Substitutions in a minibinder against a bacterial carrier domain-containing protein

A phenylalanine in a loop was the most distinctive residue of the site on this target, a bacterial carrier domain-containing protein. Around it lay valines, prolines and many acidic side chains. All structures and verdicts here came from computation, not from measurement.

Target sequence: MELTRERILDAMIAVLKEIQQDIIETPERISEDTVPIGDLCNFDSLASVEATVDVLVALEFEVEEFPSYPSLFISRQQKALNVGEVADRILRLNSRRN

Starting binder, 91 residues: SEEEIEEVEEKKEEVREILKKIVARLRFLLDKLAAVRRKLKNVDEEDKEKRKELYEEAEAIKDLLAEILEDFEEQQRKIQKLKKILEELSQ

In silico complex, binder last:
């Protein structure tokens, strides 16, 4: 099981598209530069929790590996992160795994 | 001591099982909220009674989610403390 930045990005984009389908009829384009909280219509704090949980589950993280605040889309300094920054955060979580 | 390590590991496993249940419940409620949002997207804007029912359902789900998120954070703090204790005992 090799977790690469590309696999993380693919999982994130898939999850974000799935969540967008529930909210709008015309899904917005999602890339590394997309900042979900801010750029995606109606992507609020609960949507960010949903996205975080779904991504980490899809990438087979154990529950104790989840962040204490279960949203990767906002930093500890309350800054909204883009998809690429979140992928890098997940890479860091993965590097701390056994 | 080996006995102390076993006791902390057992406690950690108990918290981990609680976390698994919390995550499963969190996912279930998030899925229900998404379903309510899909219904709101498709409901006739003039059907005020149905829209009101859906808004009330969404708010009830959001209240449950807030409670579950508090539980998640509490249990996550516990398991991180237990992991730290195990690191210290294993020096």
């Amino acid at each position: 099981m090799e977790l690469t930045r590309e696999r993380i990005l693919d999982a994130m984009i898939a999850v974000l598209k799935e969540i967008q389908q529930d909210i709008i009829e015309t899904p917005e384009r999602i890339s590394e530069d997309t900042v979900p909280i801010g750029d995606l219509c109606n992507f609020d704090s609960l949507a960010s929790v949903e996205a975080t949980v779904d991504v980490l589950v899809a990438l087979e993280f154990e529950v104790e590996e989840f962040p204490s605040y279960p949203s990767l889309f906002i930093s500890r300094q309350q800054k909204a992160l883009n998809v690429g920054e979140v992928a890098d955060r997940i890479l860091r979580l993965n590097s701390r795994r056994n | 001591s080996e006995e102390e390590i076993e006791e902390v590991e057992e406690k950690k496993e108990e918290v981990r099982e609680i976390l698994k249940k919390i995550v499963a419940r969190l996912r279930f409620l998030l899925d229900k909220l998404a379903a309510v949002r899909r219904k709101l997207k498709n409901v006739d804007e003039e059907d005020k009674e149905k829209r009101k029912e859906l808004y009330e359902e969404a708010e009830a789900i959001k209240d449950l989610l807030a409670e579950i998120l508090e539980d998640f954070e509490e249990q996550q703090r516990k398991i991180q403390k237990l992991k730290k204790i195990l690191e210290e005992l294993s020096q």

The binder met the site with two helices. The first ran from R16, paired with target E64, to K41, beside target Q21 and I24. The second ran from K62, against target L46, past the loop phenylalanine, target F66, to Q80. All substitutions were in the binder, and each variant was built on and compared with the reference, the best design up to that point.

Variant 1. When I79Y was introduced, the predicted complex was tighter. Late in the second helix, I79 had rested against target E64, and the tyrosine did the same, while binder L69 gained contact with target V49. A broad ring with a polar tip may cover a glutamate better than a short, branched side chain does. Y79 was carried forward.

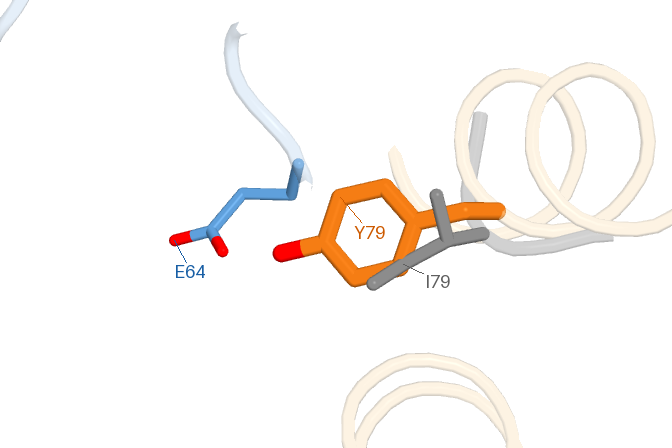
I79Y beside target E64, with the old side chain in gray, the new one in orange and target residues in blue. Only one of the repeated predictions is pictured each time, with dashes for its possible hydrogen bonds; the discussion ignores those that don't recur across predictions.

Variant 2. What Q76F produced was weaker predicted binding. From the second helix, Q76 had hydrogen-bonded to the backbone of target V63 and F66 while lying against E64 and S68. Phenylalanine touched target E64, F66 and S68 but could not make those bonds, and binder Q80 lost its bond to the E64 backbone. Nonpolar contact apparently could not replace a hydrogen-bond donor here. Q76 stayed.

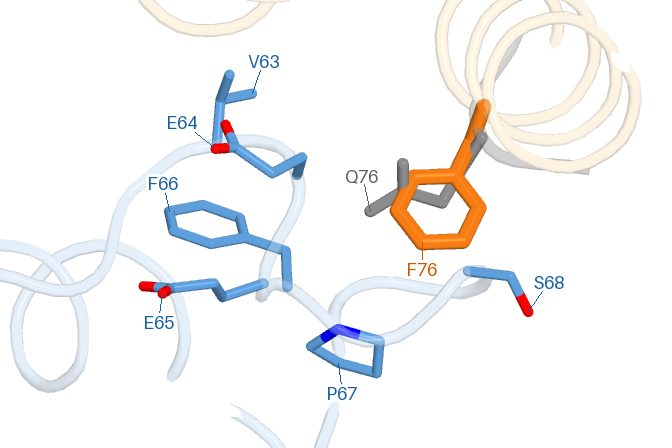
Q76F beside the target stretch from V63 to S68.

Variant 3. According to the model, L26K likely diminished binding greatly. L26, in the first helix, had only grazed target V49 and V53, yet with lysine the binder could not be placed reliably. There were no new contacts to interpret, but a charge facing valines, or disturbing the binder's own packing, could have been costly. L26 was retained.

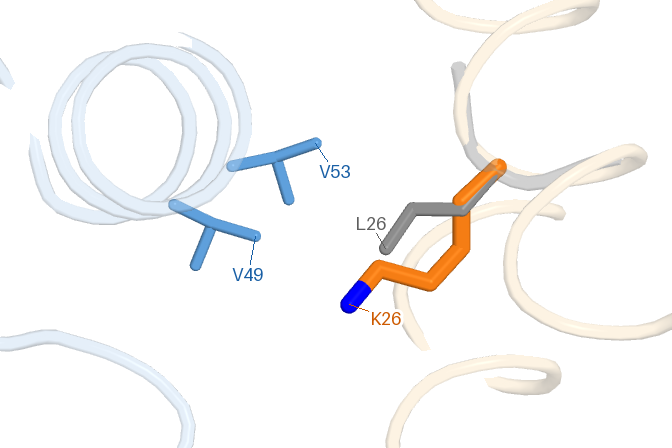
L26K near target V49 and V53.

Variant 4. With L30F introduced, the modelled complex was tighter. Midway along the first helix, leucine had lain against target E50, and phenylalanine reached V49 as well. The wider nonpolar contact seemed to outweigh the loss of the salt bridge between binder R37 and target D44. F30 joined Y79 in the reference.

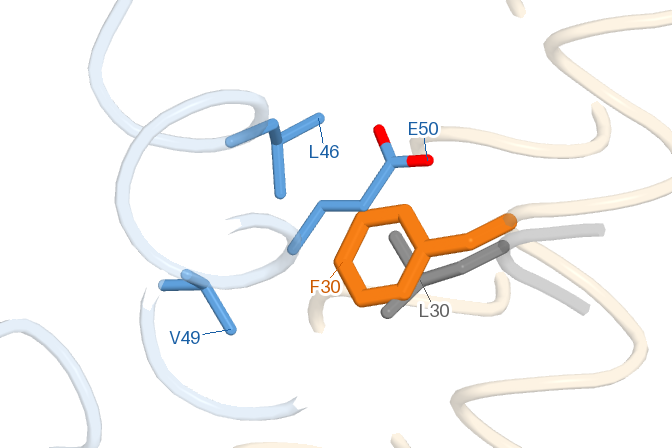
L30F with target L46, V49 and E50.

Variant 5. F72W produced weaker predicted binding. F72, in the second helix, had sat against target F66 and P70. Tryptophan kept F66 and hydrogen-bonded to the target P67 backbone, but gave up P70. Binder V23 also came away from target F66, and binder Q76 from target E64, suggesting that the larger ring crowded its neighbours. F72 stayed.

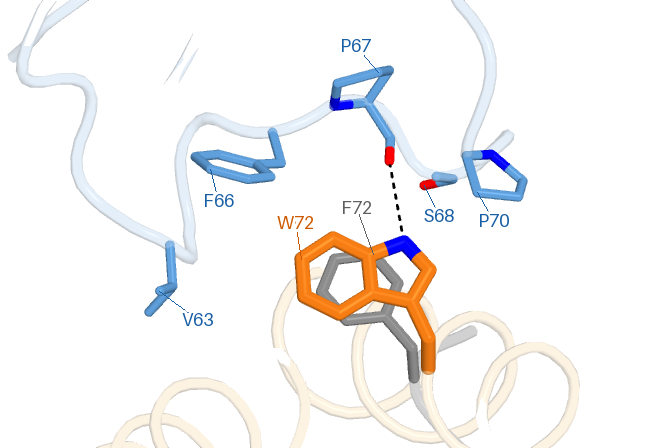
F72W among target V63, F66, P67, S68 and P70.

Variant 6. By the model's account, Q76K likely had little effect on binding. Where glutamine had bonded to the backbone of target V63 and F66, lysine bonded to that of E64 and F66, still touching S68. Binder Q80 again lost its backbone bond, this time without evident cost. Set beside Q76F, this suggested that position 76 needed a donor, neutral or charged. The reference kept Q76.

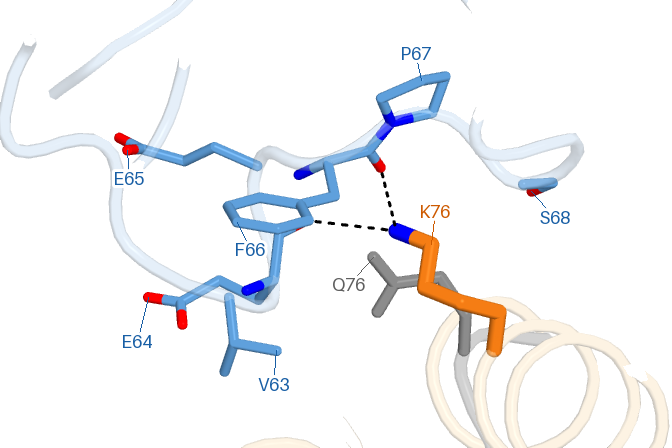
Q76K beside the target stretch from V63 to S68.

Variant 7. When F30E+A34Y was introduced into the first helix, the predicted complex was far weaker. F30 had covered target V49 and E50, and A34 had just brushed target D22; the variant had no dependable placement. Glutamate beside E50 could have been repelled, and tyrosine could have been too bulky, but the effects were not separable. Neither was kept.

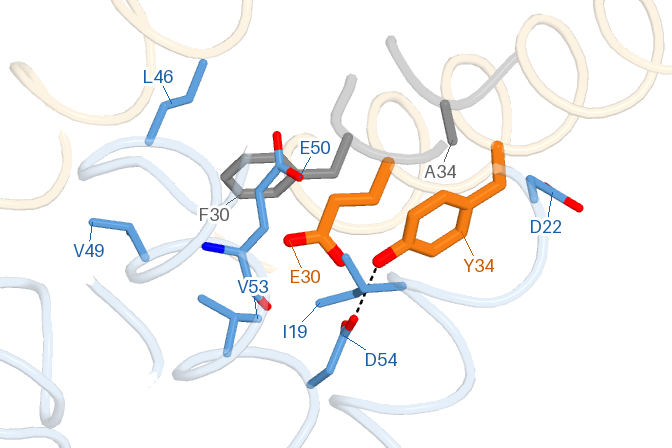
F30E+A34Y with nearby target residues, including D22, V49 and E50.

Variant 8. What A34E+F72E produced was much weaker predicted binding, and the binder shifted on the target. Unlike alanine, E34 brought a negative charge close to target D22 and E50. E72 scarcely reached target F66 and left P70, both of which phenylalanine had covered. Repulsion and lost nonpolar contact were each plausible causes, and both substitutions were dropped.

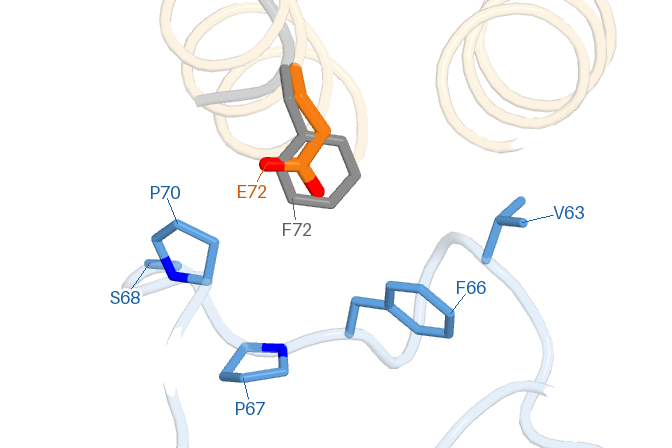
F72E with target V63, F66, P67, S68 and P70.

Variant 9. The model indicated that L65F likely diminished binding. In the second helix, L65 had touched target L46. Phenylalanine added target V49, and binder F30 reached target V53, but binder R38 and K41 lost their packing against target D22 and E25. Similar losses proved tolerable in other variants, so the contacts did not clearly explain the decline. L65 remained.

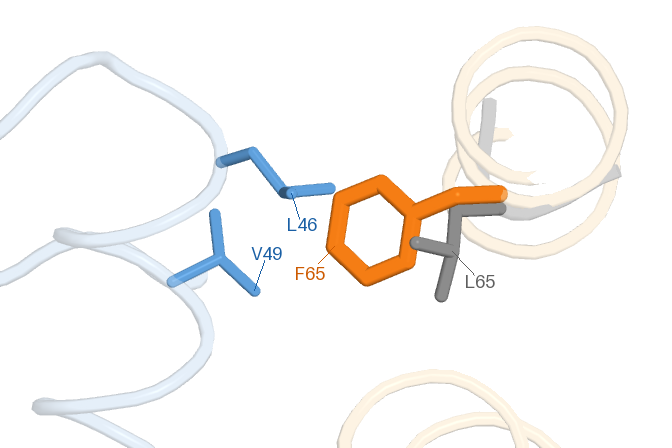
L65F beside target L46 and V49.

Variant 10. With L19Y in place, the modelled complex was far weaker. Early in the first helix, leucine had rested on target V63, and tyrosine touched both V63 and E64. However, binder Q76 lost its bond to the V63 backbone and its contact with E64, and binder Q80 lost its bond to the E64 backbone. The ring may have intruded where the second helix met the target. L19 stayed.

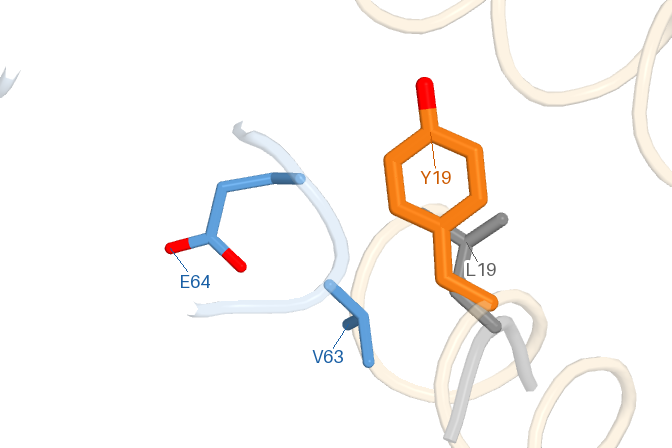
L19Y beside target V63 and E64.

Variant 11. L19K produced far weaker predicted binding. Lysine kept leucine's contact with target V63 and added a hydrogen bond to its backbone, but binder Q76 lost its own bond there, and binder V23 parted from target F66. Together with L19Y, this suggested that the position suited a compact nonpolar side chain that left Q76 undisturbed. The reference was unchanged.

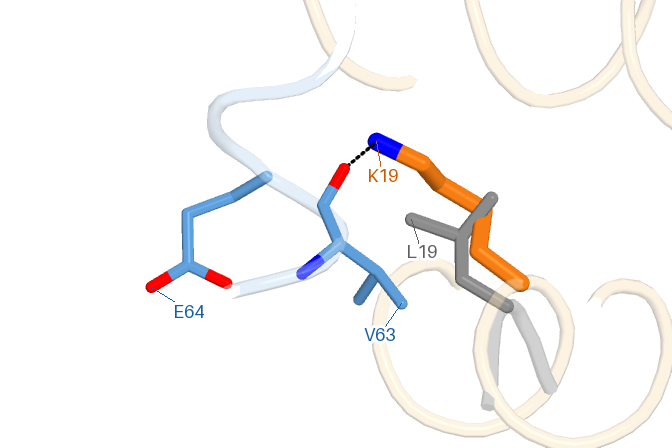
L19K beside target V63 and E64.

Variant 12. From what the model said, Q76L+Q80E likely diminished binding. Leucine still lay against target E64 and S68 but lacked glutamine's backbone hydrogen bonds. One turn along, E80 hardly reached target E64, whose backbone Q80 had bonded. Both substitutions removed donors, which fitted the Q76F result, though neither could be blamed alone. Both glutamines were retained.

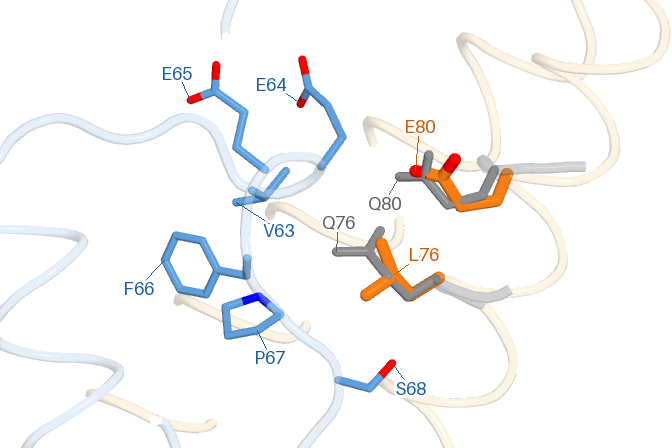
Q76L+Q80E along the target stretch from V63 to S68.

Variant 13. When F30H was introduced, the predicted complex was far weaker. Phenylalanine had lain across target V49 and E50, whereas histidine left the binder's position uncertain. Since leucine had also supported a complex, the position probably depended more on nonpolar character than on having a ring. F30 stayed.

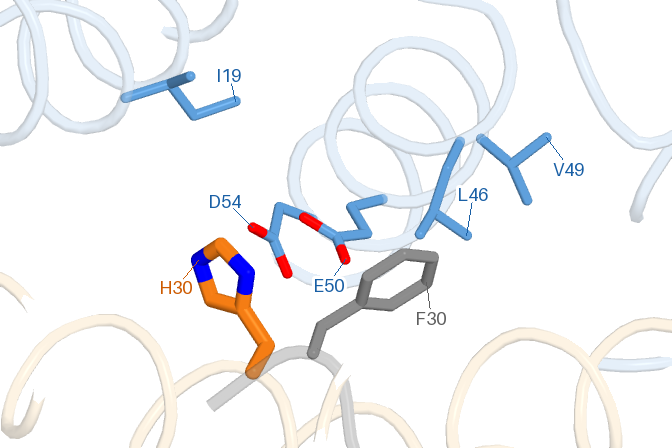
F30H with nearby target residues, including L46, V49 and E50.

Variant 14. What A34G+E73N produced was essentially unaltered predicted binding. Glycine, like alanine, only brushed target D22. In the second helix, E73 had skimmed target S68 and Y69, and asparagine skimmed S68 alone. Binder K41 lost contact with target E25 at no apparent cost. Both substituted positions seemed peripheral, and neither change was carried forward.

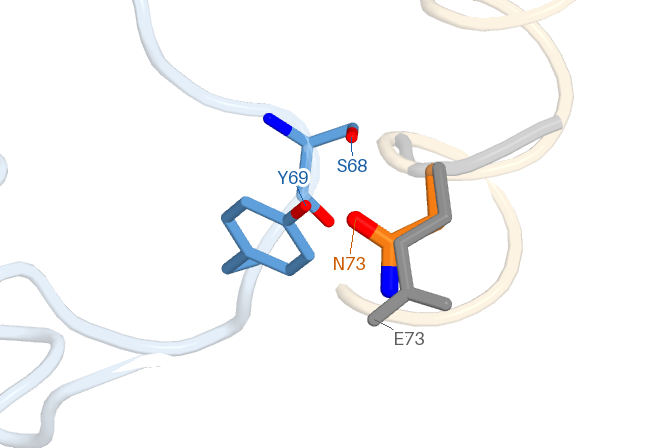
E73N near target S68 and Y69.

Variant 15. In the model, F30R likely diminished binding greatly. Arginine might in principle have paired with target E50, but no trustworthy arrangement of the complex emerged. Phenylalanine had covered target V49 and probably the hydrocarbon stem of E50, so a complementary charge was apparently no substitute for nonpolar packing. F30 was retained.

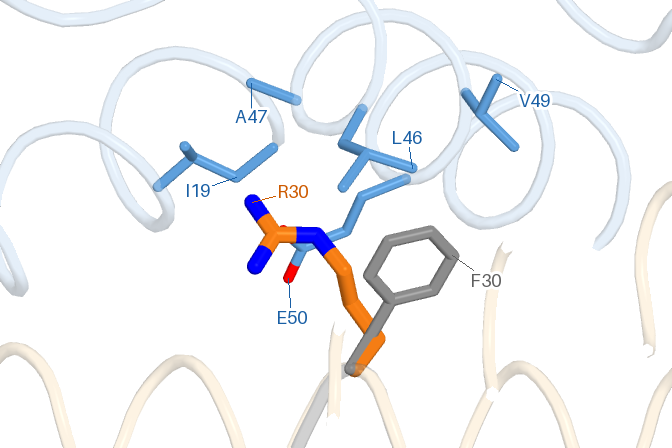
F30R laid onto the earlier design's pose, near target L46, V49 and E50.

Variant 16. With L69N introduced, the modelled complex was weaker. This second-helix position touched target V49 both before and after, but binder F72 lost contact with target P70, as had happened when F72 itself was replaced. A small amide was probably a poorer partner for valine and a poorer support for the neighbouring ring. L69 remained.

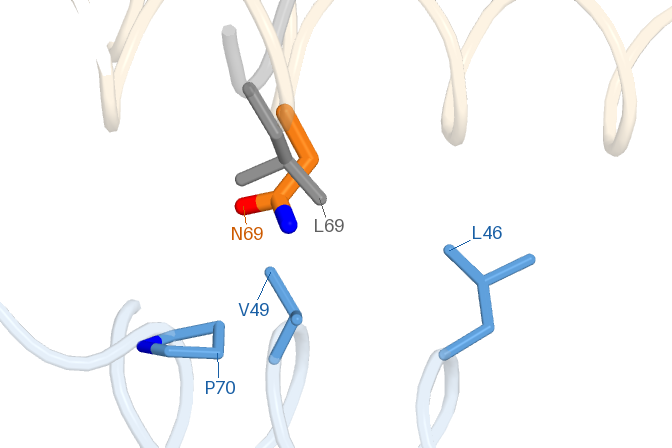
L69N among target L46, V49 and P70.

Variant 17. Y79K produced weaker predicted binding. Lysine traded tyrosine's packing against target E64 for a hydrogen bond to its backbone, without forming a salt bridge. Binder Q80 lost its bond to that backbone, and binder Q76 exchanged its bond to target V63 for one to P67. Across isoleucine, tyrosine and lysine, broad coverage of E64 seemed to matter more than opposite charge. Y79 stayed.

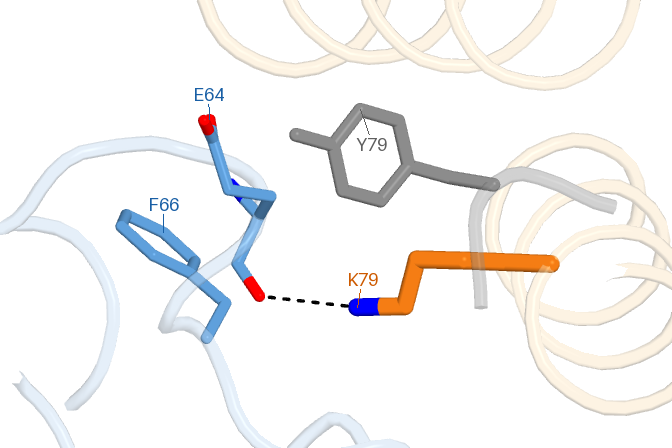
Y79K beside target E64 and F66.

Variant 18. According to the model, V23L+F30L likely enhanced binding. In the first helix, L23 touched target V63 and F66, as valine had. The restored L30 kept target E50 but gave up V49. Binder R37 regained its salt bridge with target D44, binder L69 reached target Y69, and binder F72 reached target V63. Losses included binder R27's salt bridge with target D54 and binder K20's contact with target V63. This design differed from variant 1 only by V23L and surpassed the reference that had replaced it, suggesting that the longer leucine filled the space by V63 and F66 better. Whether F30L also helped was unresolved. Both substitutions were kept.

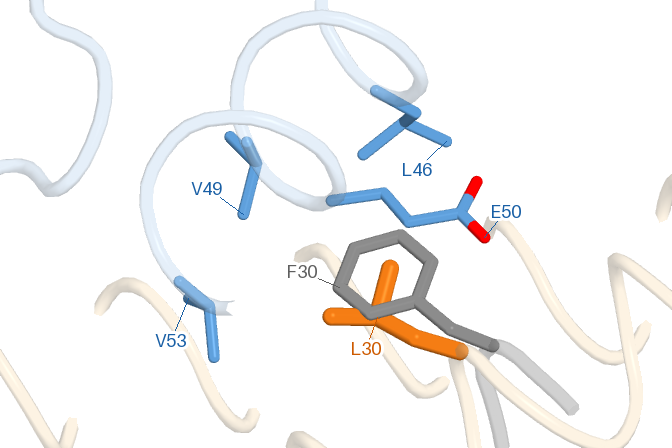
F30L with target L46, V49, E50 and V53.

Variant 18 was the best design overall. It differed from the start by V23L+I79Y, had a confidently modelled interface and was predicted to bind far better.

Final binder: SEEEIEEVEEKKEEVREILKKILARLRFLLDKLAAVRRKLKNVDEEDKEKRKELYEEAEAIKDLLAEILEDFEEQQRKYQKLKKILEELSQ

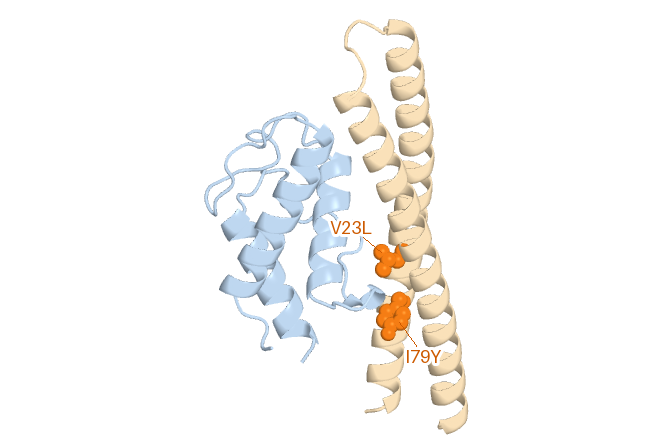
The whole final complex, with the target in pale blue, the binder in pale orange and the side chains that differ from the start as orange spheres.

The predictions favored a closely fitted nonpolar core. Against target V63, F66 and P70, that meant leucine at binder positions 19 and 23 and phenylalanine at 72. Along target L46, V49 and E50, it meant leucine at binder positions 26, 65 and 69, and leucine or phenylalanine at 30. Beside the core, they favored a donor at binder position 76, glutamine or lysine, for the target backbone from V63 to F66, and tyrosine at 79 over target E64. Binder R16, R37 and R38 formed salt bridges with the target's flanking acids, although these arginines were never varied.

The predictions disfavored larger rings at binder positions 19, 65 and 72, and the removal of the donor at 76. Added glutamates appeared only in paired substitutions, but every such variant fared worse. Above all, they argued against polar or charged side chains in the core: despite the target's acidity, lysine at 19 or 26 and histidine or arginine at 30 were all predicted to bind far more weakly.